# A nanobody interface with an L7Ae-family ribosomal protein

## The starting interface

The target is an L7Ae/L30e/S12e/Gadd45 family ribosomal protein from *Xylanivirga thermophila*.

Target sequence: MQTAKAKNNFFNILGICYGAGKMTTGSFAVERSIRKQKANLVIISKEASANTIKKFSNMCENRNINYIIIGDKLELGRAIGKEEQTILSIMDNNFIRLLLKEIEFLDTGVSSEWLK

Starting nanobody: QVQLQESGGGLVQAGGSLRLSCAASGRTLSIINMGWFRQAPGKEREFVATVSRLTGSTVYADFVKGRFTLSRDNAKNMVYLQMNSLKPEDTAVYYCGARQVFSGISTLEYVYYWGQGTQVTVSS

The two are predicted to dock like this:
């Protein structure tokens, strides 16, 4: 229940970030954002192909850009008003802080997950 | 994909101090948190402290009561646990942990990495 609520807030913040024009979506645009050092966080769907995950994670590692693998394509798409979305990047550090706060602070519910 | 190595454990008298270090290597840019856990003989592993890799925000277990301080050095992929005012009850194997998010449709899921542990022994 606590984990599900944190996940819902995460996706709500993604939608606000998209509506504010602080997000880049799609493989071509995200790749450009990484190469131009404009991406500060890359989000990859867990359903992305192995080749896609390898490509973008390697690009991020090579350029010291943080990335997370979260959500399926439908979840990411719905968060930003699209049908599906495989990959996106965030440029605004304030939105990144808000997004990470939703998934990093789990001390009351996290001890059993960490210990499993 | 990620390896963790603890160091800095040892024997110390009650009231003393130790500093634990954890070095992360591998694909560390996908890690969102790092932290410390401990396990005394015959007991379950328990949470000690965690830090956000990106924001630096920290969370401590209630028993810490300001005695331990967690810090990070992202350039070296290190986290440190400064332990002061040590008590015999703090005797345990201390483990470094790290996690990354890997999530499905309805719940957050995490991938967890653990070090091998470092022994801390506090004598009275």
């Amino acid at each position: 229940m606590q984990t599900a609520k944190a996940k819902n807030n995460f996706f709500n913040i993604l939608g606000i970030c998209y509506g504010a024009g602080k997000m880049t979506t799609g493989s071509f645009a995200v790749e450009r954002s990484i190469r131009k050092q404009k991406a500060n966080l890359v989000i990859i769907s867990k359903e992305a192909s192995a080749n896609t995950i390898k490509k973008f994670s390697n690009m991020c590692e090579n350029r010291n850009i943080n990335y997370i693998i979260i959500g399926d394509k439908l979840e990411l798409g719905r968060a930003i008003g699209k049908e599906e979305q495989t990959i996106l990047s965030i440029m605004d550090n304030n939105f990144i802080r808000l997004l990470l706060k939703e998934i990093e602070f789990l001390d009351t519910g996290v001890s059993s997950e960490w210990l499993k | 994909q990620v390896q963790l190595q603890e160091s800095g454990g040892g024997l110390v008298q009650a009231g003393g101090s130790l500093r634990l270090s954890c070095a992360a290597s591998g694909r560390t840019l996908s890690i969102i948190n790092m932290g410390w856990f401990r396990q005394a003989p015959g007991k379950e592993r328990e949470f000690v402290a965690t830090v956000s890799r990106l924001t630096g925000s920290t969370v401590y277990a209630d028993f810490v009561k300001g005695r331990f301080t967690l810090s990070r050095d992202n350039a070296k992929n290190m986290v440190y646990l400064q332990m002061n005012s040590l008590k015999p009850e703090d005797t345990a194997v201390y483990y470094c942990g790290a996690r990354q998010v890997f999530s499905g449709i309805s719940t957050l899921e995490y991938v967890y990495y653990w070090g091998q542990g470092t022994q801390v022994t506090v004598s009275s």

All structures and outcomes here are computational predictions, with no binding measured. Numbering is sequential along each chain, not by an antibody scheme.

CDR1 lies against the target helix bearing S57, N58 and E61, and pairs backbones with target strand residue Y67. CDR2 reaches target N66, L100 and E104, while CDR3 spans target K7, I70, G71 and I103. Framework F37 rests on target W114 and L115. Each trial mutates the reference, the best design so far, and is compared with it.

## The target's strand and flanking helices

In trial 1, L29I/N33D ranks worse. In CDR1, L29 lies against target E61, N64 and Y67, and N33 grazes target E104 and W114. The variant has no reliable placement, but branching near the paired backbone or a negative charge near E104 could be responsible.

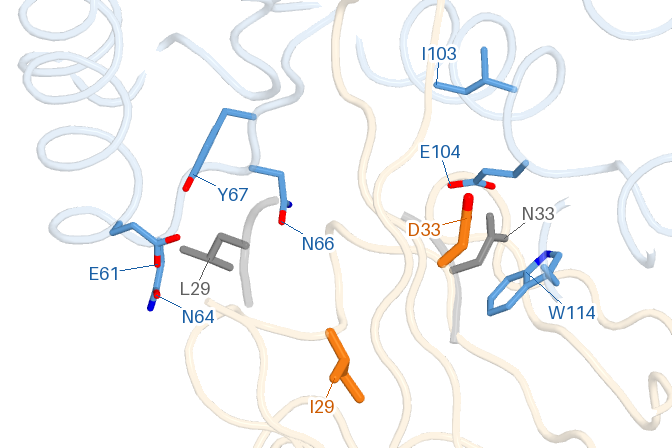
L29I/N33D overlaid on the earlier pose near target E61, Y67 and E104, with old side chains gray, new ones orange and target residues blue. Dashes in these pictures mark polar contacts in a single prediction; only those that persist from model to model count as bonds in the text.

Trial 2, L29N/S52N, ranks far better and becomes the reference. N29 retains leucine's packing and backbone pairing, while adding hydrogen bonds to target E61, N64 and N66. An amide plausibly suits this polar site better than a hydrocarbon. In CDR2, N52 keeps serine's hydrogen bond to target E104. CDR3 also gains a backbone bond from S103 to target I69, so the benefit cannot be assigned to one position.

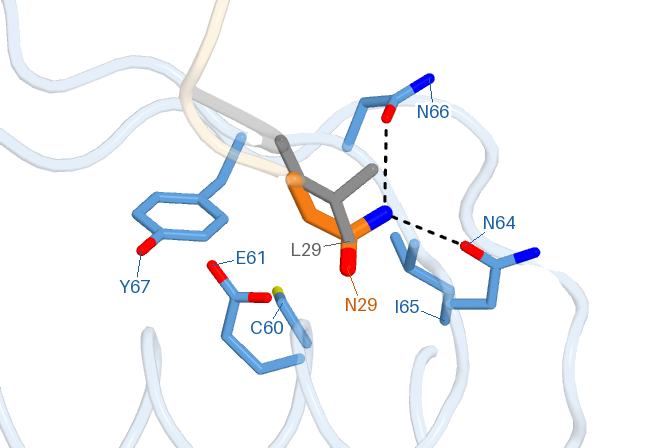
L29N beside target E61, N64, N66 and Y67.

T50V/S103V, trial 3, ranks far worse. V50 in CDR2 turns a marginal contact with target W114 into packing. V103 meets target I70 and keeps the backbone bond to G71 but loses that to I69, and binder I105 stops packing against target K7 and F10. A branched side chain may distort this stretch of CDR3.

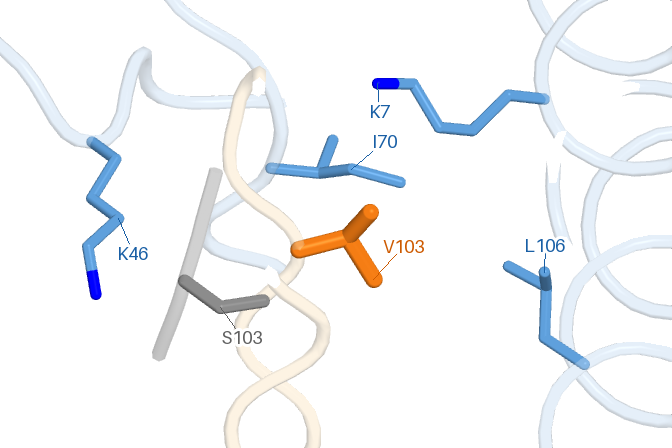
S103V near target K7, K46 and I70.

Trial 4 introduces V59I/I105V/Y110E, which ranks far worse. No dependable pose emerges. In the reference, V59 of CDR2 skims target V110, I105 covers target K7, F10, F11 and I70, and Y110 hydrogen-bonds to target D107. Valine could underfill the largely hydrophobic patch, and glutamate could repel D107.

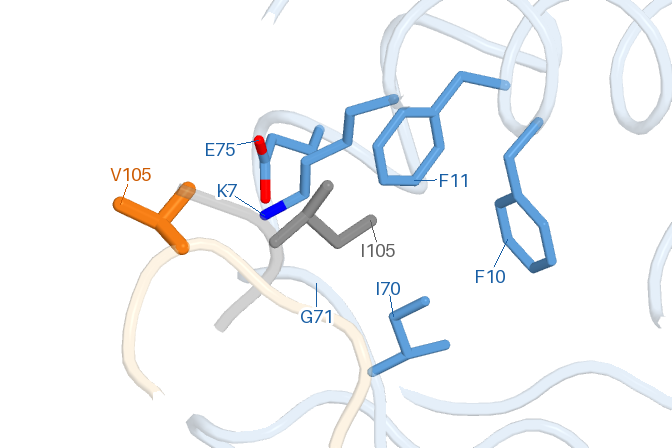
I105V near target K7, F10, F11 and I70.

## The CDR1 and CDR2 contacts

In trial 5, S30N/R53H ranks far worse. S30 sits against target Y67, and R53 hydrogen-bonds to target N66. The shorter histidine may not reach that partner, although the variant's position is too uncertain to tell.

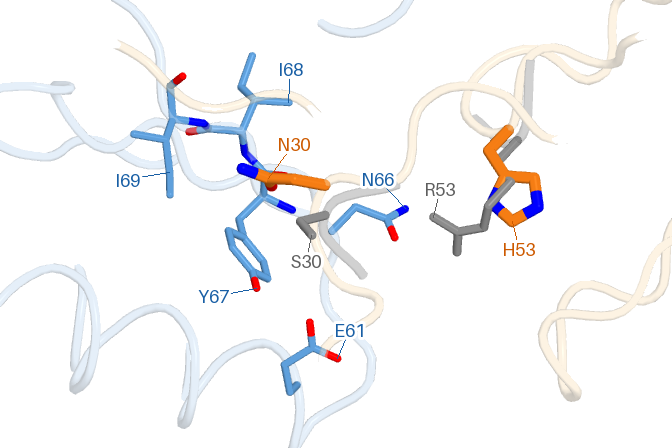
S30N/R53H overlaid on the earlier pose near target N66 and Y67.

N29Y/V59I/S103Y ranks far worse in trial 6. Tyrosines replace smaller residues at both sites that pair with the target strand, alongside a modest enlargement near target V110. The prediction finds no settled pose, possibly because the rings crowd the strand.

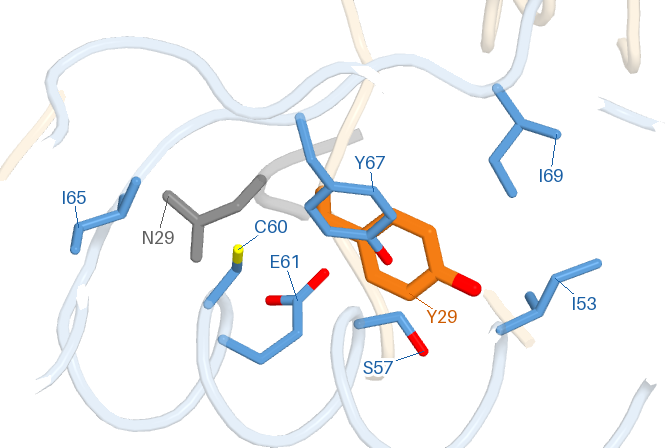
N29Y overlaid on the earlier pose near target E61, I65 and Y67.

Trial 7, G35T/L54G, ranks far worse. G35 lies at the edge of target W114, and L54 rests on target N66 and L100. Glycine removes that packing side chain while threonine adds bulk near W114. Either could explain the poorly defined complex.

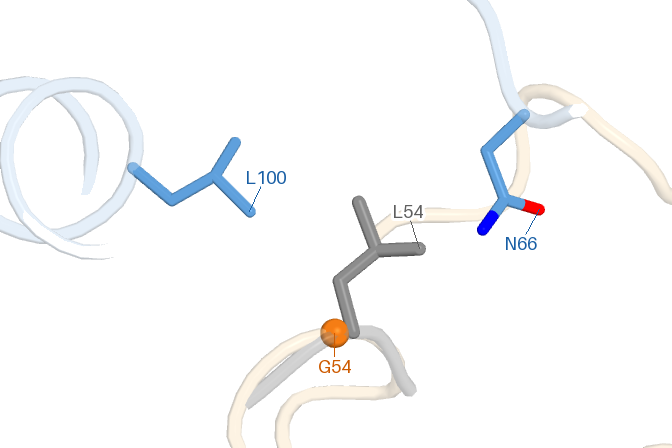
L54G overlaid on the earlier pose near target N66 and L100.

For G26Y/T55Q/Y112F in trial 8, the ranking is far worse. The mutations enlarge G26 near target E61, lengthen T55 against target L100, and remove the hydroxyl of CDR3 Y112, which hydrogen-bonds to target S111 and E113. Without a trustworthy pose, the cause remains open.

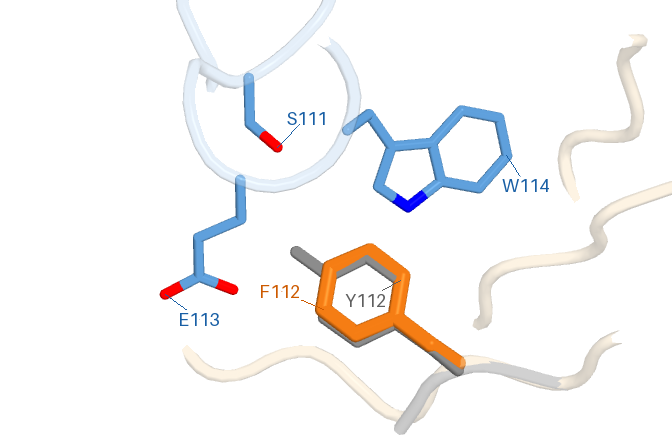
Y112F overlaid on the earlier pose near target S111, E113 and W114.

Trial 9, R53V/T55D, ranks far worse. Valine cannot supply the side-chain hydrogen bond of R53 to target N66, and aspartate brings charge to the contact with nonpolar target L100. These are only possible explanations, since the variant does not dock convincingly.

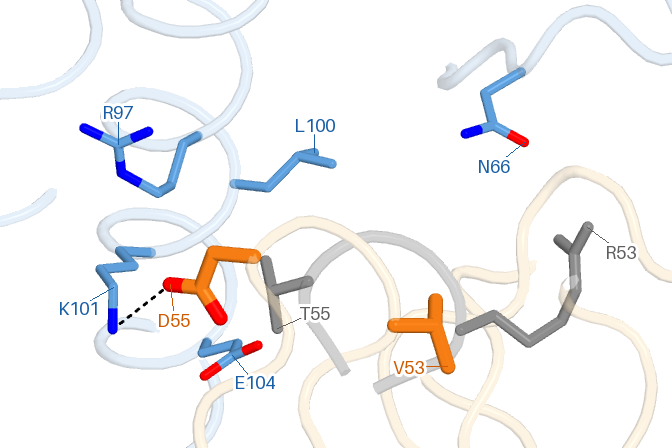
R53V/T55D near target N66, R97 and L100.

## The strand edge and the surface around target W114

N29G/S103T ranks far worse in trial 10. It removes the amide beside target N64 and N66 and adds a branch next to the backbone bonds with target I69 and G71. Both strand anchors may suffer, though the resulting placement is uncertain.

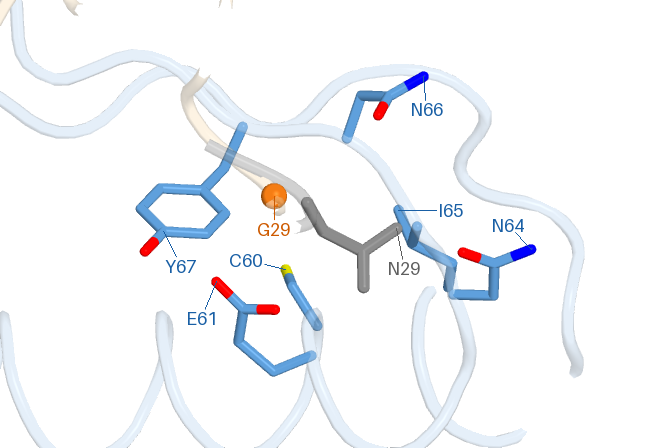
N29G near target E61, N64, N66 and Y67.

In trial 11, N52T/S103T ranks far worse. T52 still hydrogen-bonds to target E104, but T103 loses both backbone bonds and only brushes target K46 and I69. The nanobody shifts, and N29 loses its bond to target N66. As with valine, branching at 103 appears to hinder strand pairing.

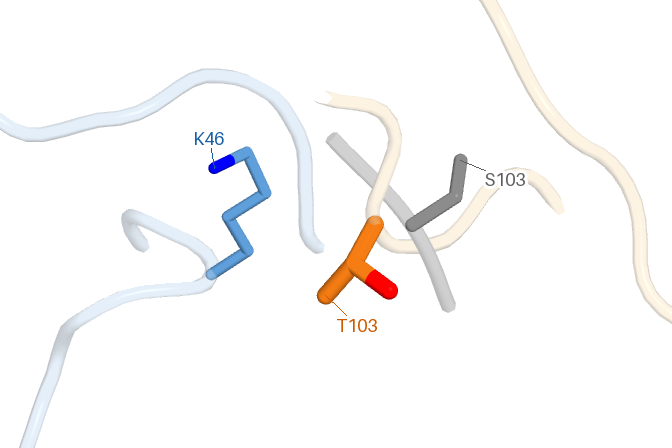
S103T beside target K46.

Trial 12, N33Y/R99K/S103G, ranks far better and is carried forward. Where N33 only grazes target W114, the larger Y33 packs against it and against target E104 and V110. In CDR3, K99 preserves arginine's salt bridge to target D107 and its contact with W114. G103 keeps both strand bonds without a side chain, while binder R53 loses its bond to target N66. The added aromatic packing is a plausible contributor, but no mutation is isolated.

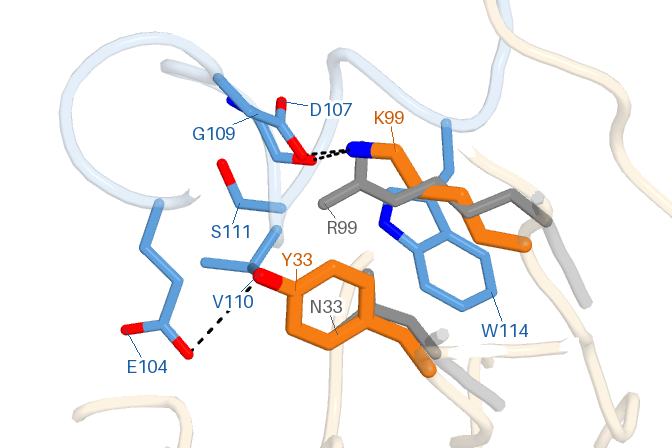
N33Y/R99K near target E104, D107, V110 and W114.

G97L/F102W, trial 13, ranks far worse. In CDR3, W102 packs against target I69 more fully than phenylalanine does, but L97 makes no lasting contact where glycine skims target W114. Binder Y33 loses its packing on W114 and R45 its packing on target L115, suggesting that the added bulk unsettles this surface.

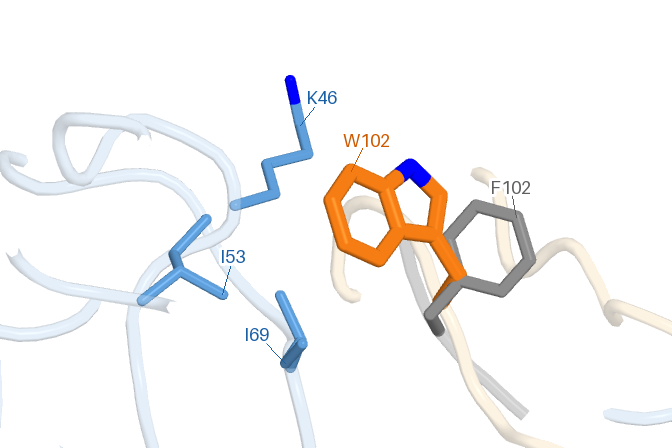
F102W near target K46, I53 and I69.

In trial 14, N29G/K99R ranks far worse. R99 retains the salt bridge to target D107 and adds a bond to the backbone of target G109. G29 keeps backbone bonds to target E61, N66 and Y67, but gives up asparagine's packing and its bond to target N64. That loss is the likelier cause.

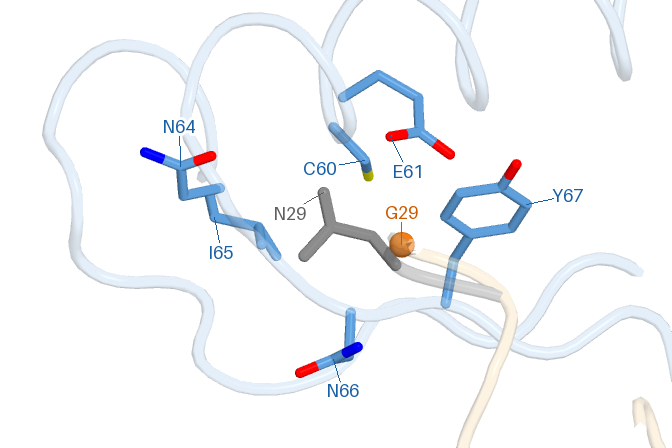
N29G beside target E61, N64, N66 and Y67.

## CDR3 and the target's N-terminal helix

Trial 15, G103D/S106W, ranks far worse. D103 forms a salt bridge with target K46 and still bonds to I69 and G71. W106 extends serine's contact with target K7 to F11, I70 and L106. Binder I105 loses its packing on K7, and Y33 changes contacts. The larger residues may strain the loop, but the contacts do not clearly explain so large a decline.

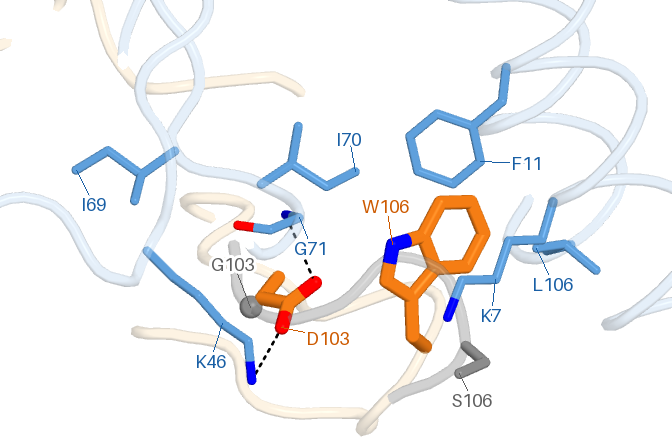
G103D/S106W near target K7, F11, K46 and I70.

Q100R/V111E ranks better in trial 16 and becomes the reference. Neither CDR3 position touches the target consistently, before or after, and binder Y33 and N52 lose their contacts with target E104. The contacts do not explain the gain, which might arise within the loop itself.

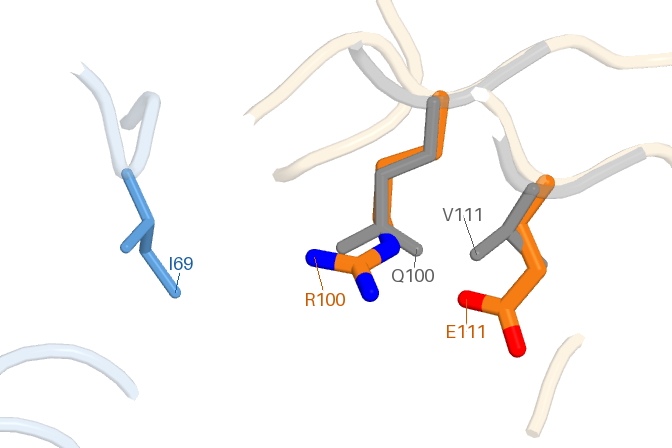
Q100R/V111E with target I69.

In trial 17, G97P/I105L ranks about the same and is not retained. P97 packs against target W114, which glycine only skims. L105 keeps isoleucine's contacts with target K7, F10, F11 and I70 and adds L106, suggesting that this patch accepts either side chain.

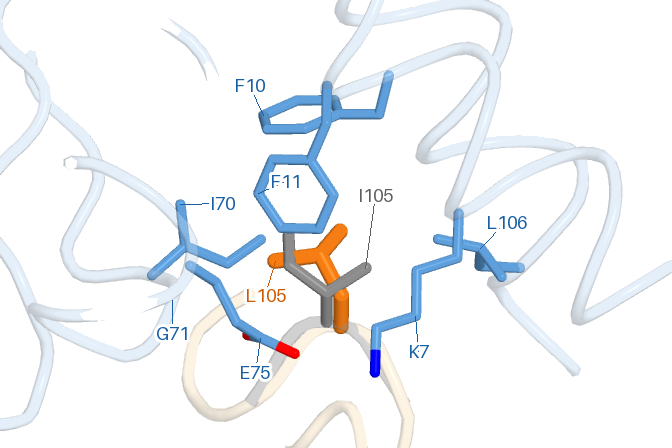
I105L near target K7, F10, F11, I70 and L106.

## The interface as a whole

The best design comes from trial 16 and carries L29N/N33Y/S52N/R99K/Q100R/S103G/V111E. It ranks far better than the start, with a confidently predicted interface.

Final nanobody: QVQLQESGGGLVQAGGSLRLSCAASGRTNSIIYMGWFRQAPGKEREFVATVNRLTGSTVYADFVKGRFTLSRDNAKNMVYLQMNSLKPEDTAVYYCGAKRVFGGISTLEYEYYWGQGTQVTVSS

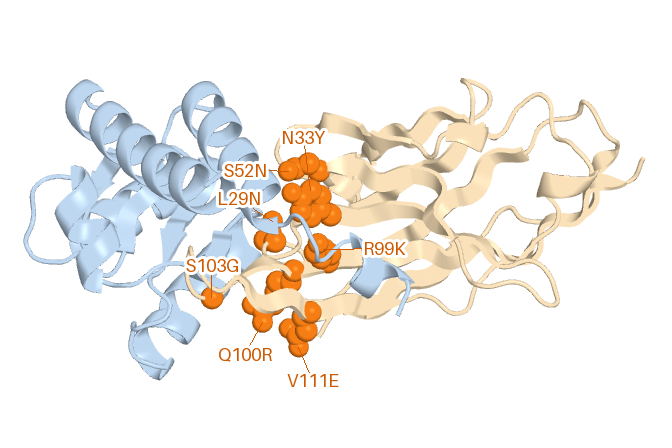
The final complex, with the target pale blue, the nanobody pale orange and side chains that differ from the start as orange spheres.

The predictions favor a binder that grips the target strand at both ends: asparagine at binder position 29 in the polar site around target E61, N64, N66 and Y67, and glycine or serine at 103 against target I69 and G71. Binder R27 adds hydrogen bonds to target S57 and N58. Favored designs cover target W114 with aromatic residues at 33, 37, 112 and 114, place isoleucine or leucine at 105 against target F10, F11 and I70, and keep L54 and T55 on target L100. They meet target D107 with a positive charge at 99 and a hydrogen-bonding tyrosine at 110.

The predictions disfavor anything larger than serine at 103, glycine or tyrosine at 29, and shortened packing side chains at 54 or 105. These preferences are inferred from combined mutations, and extra contacts alone do not reliably improve predicted binding.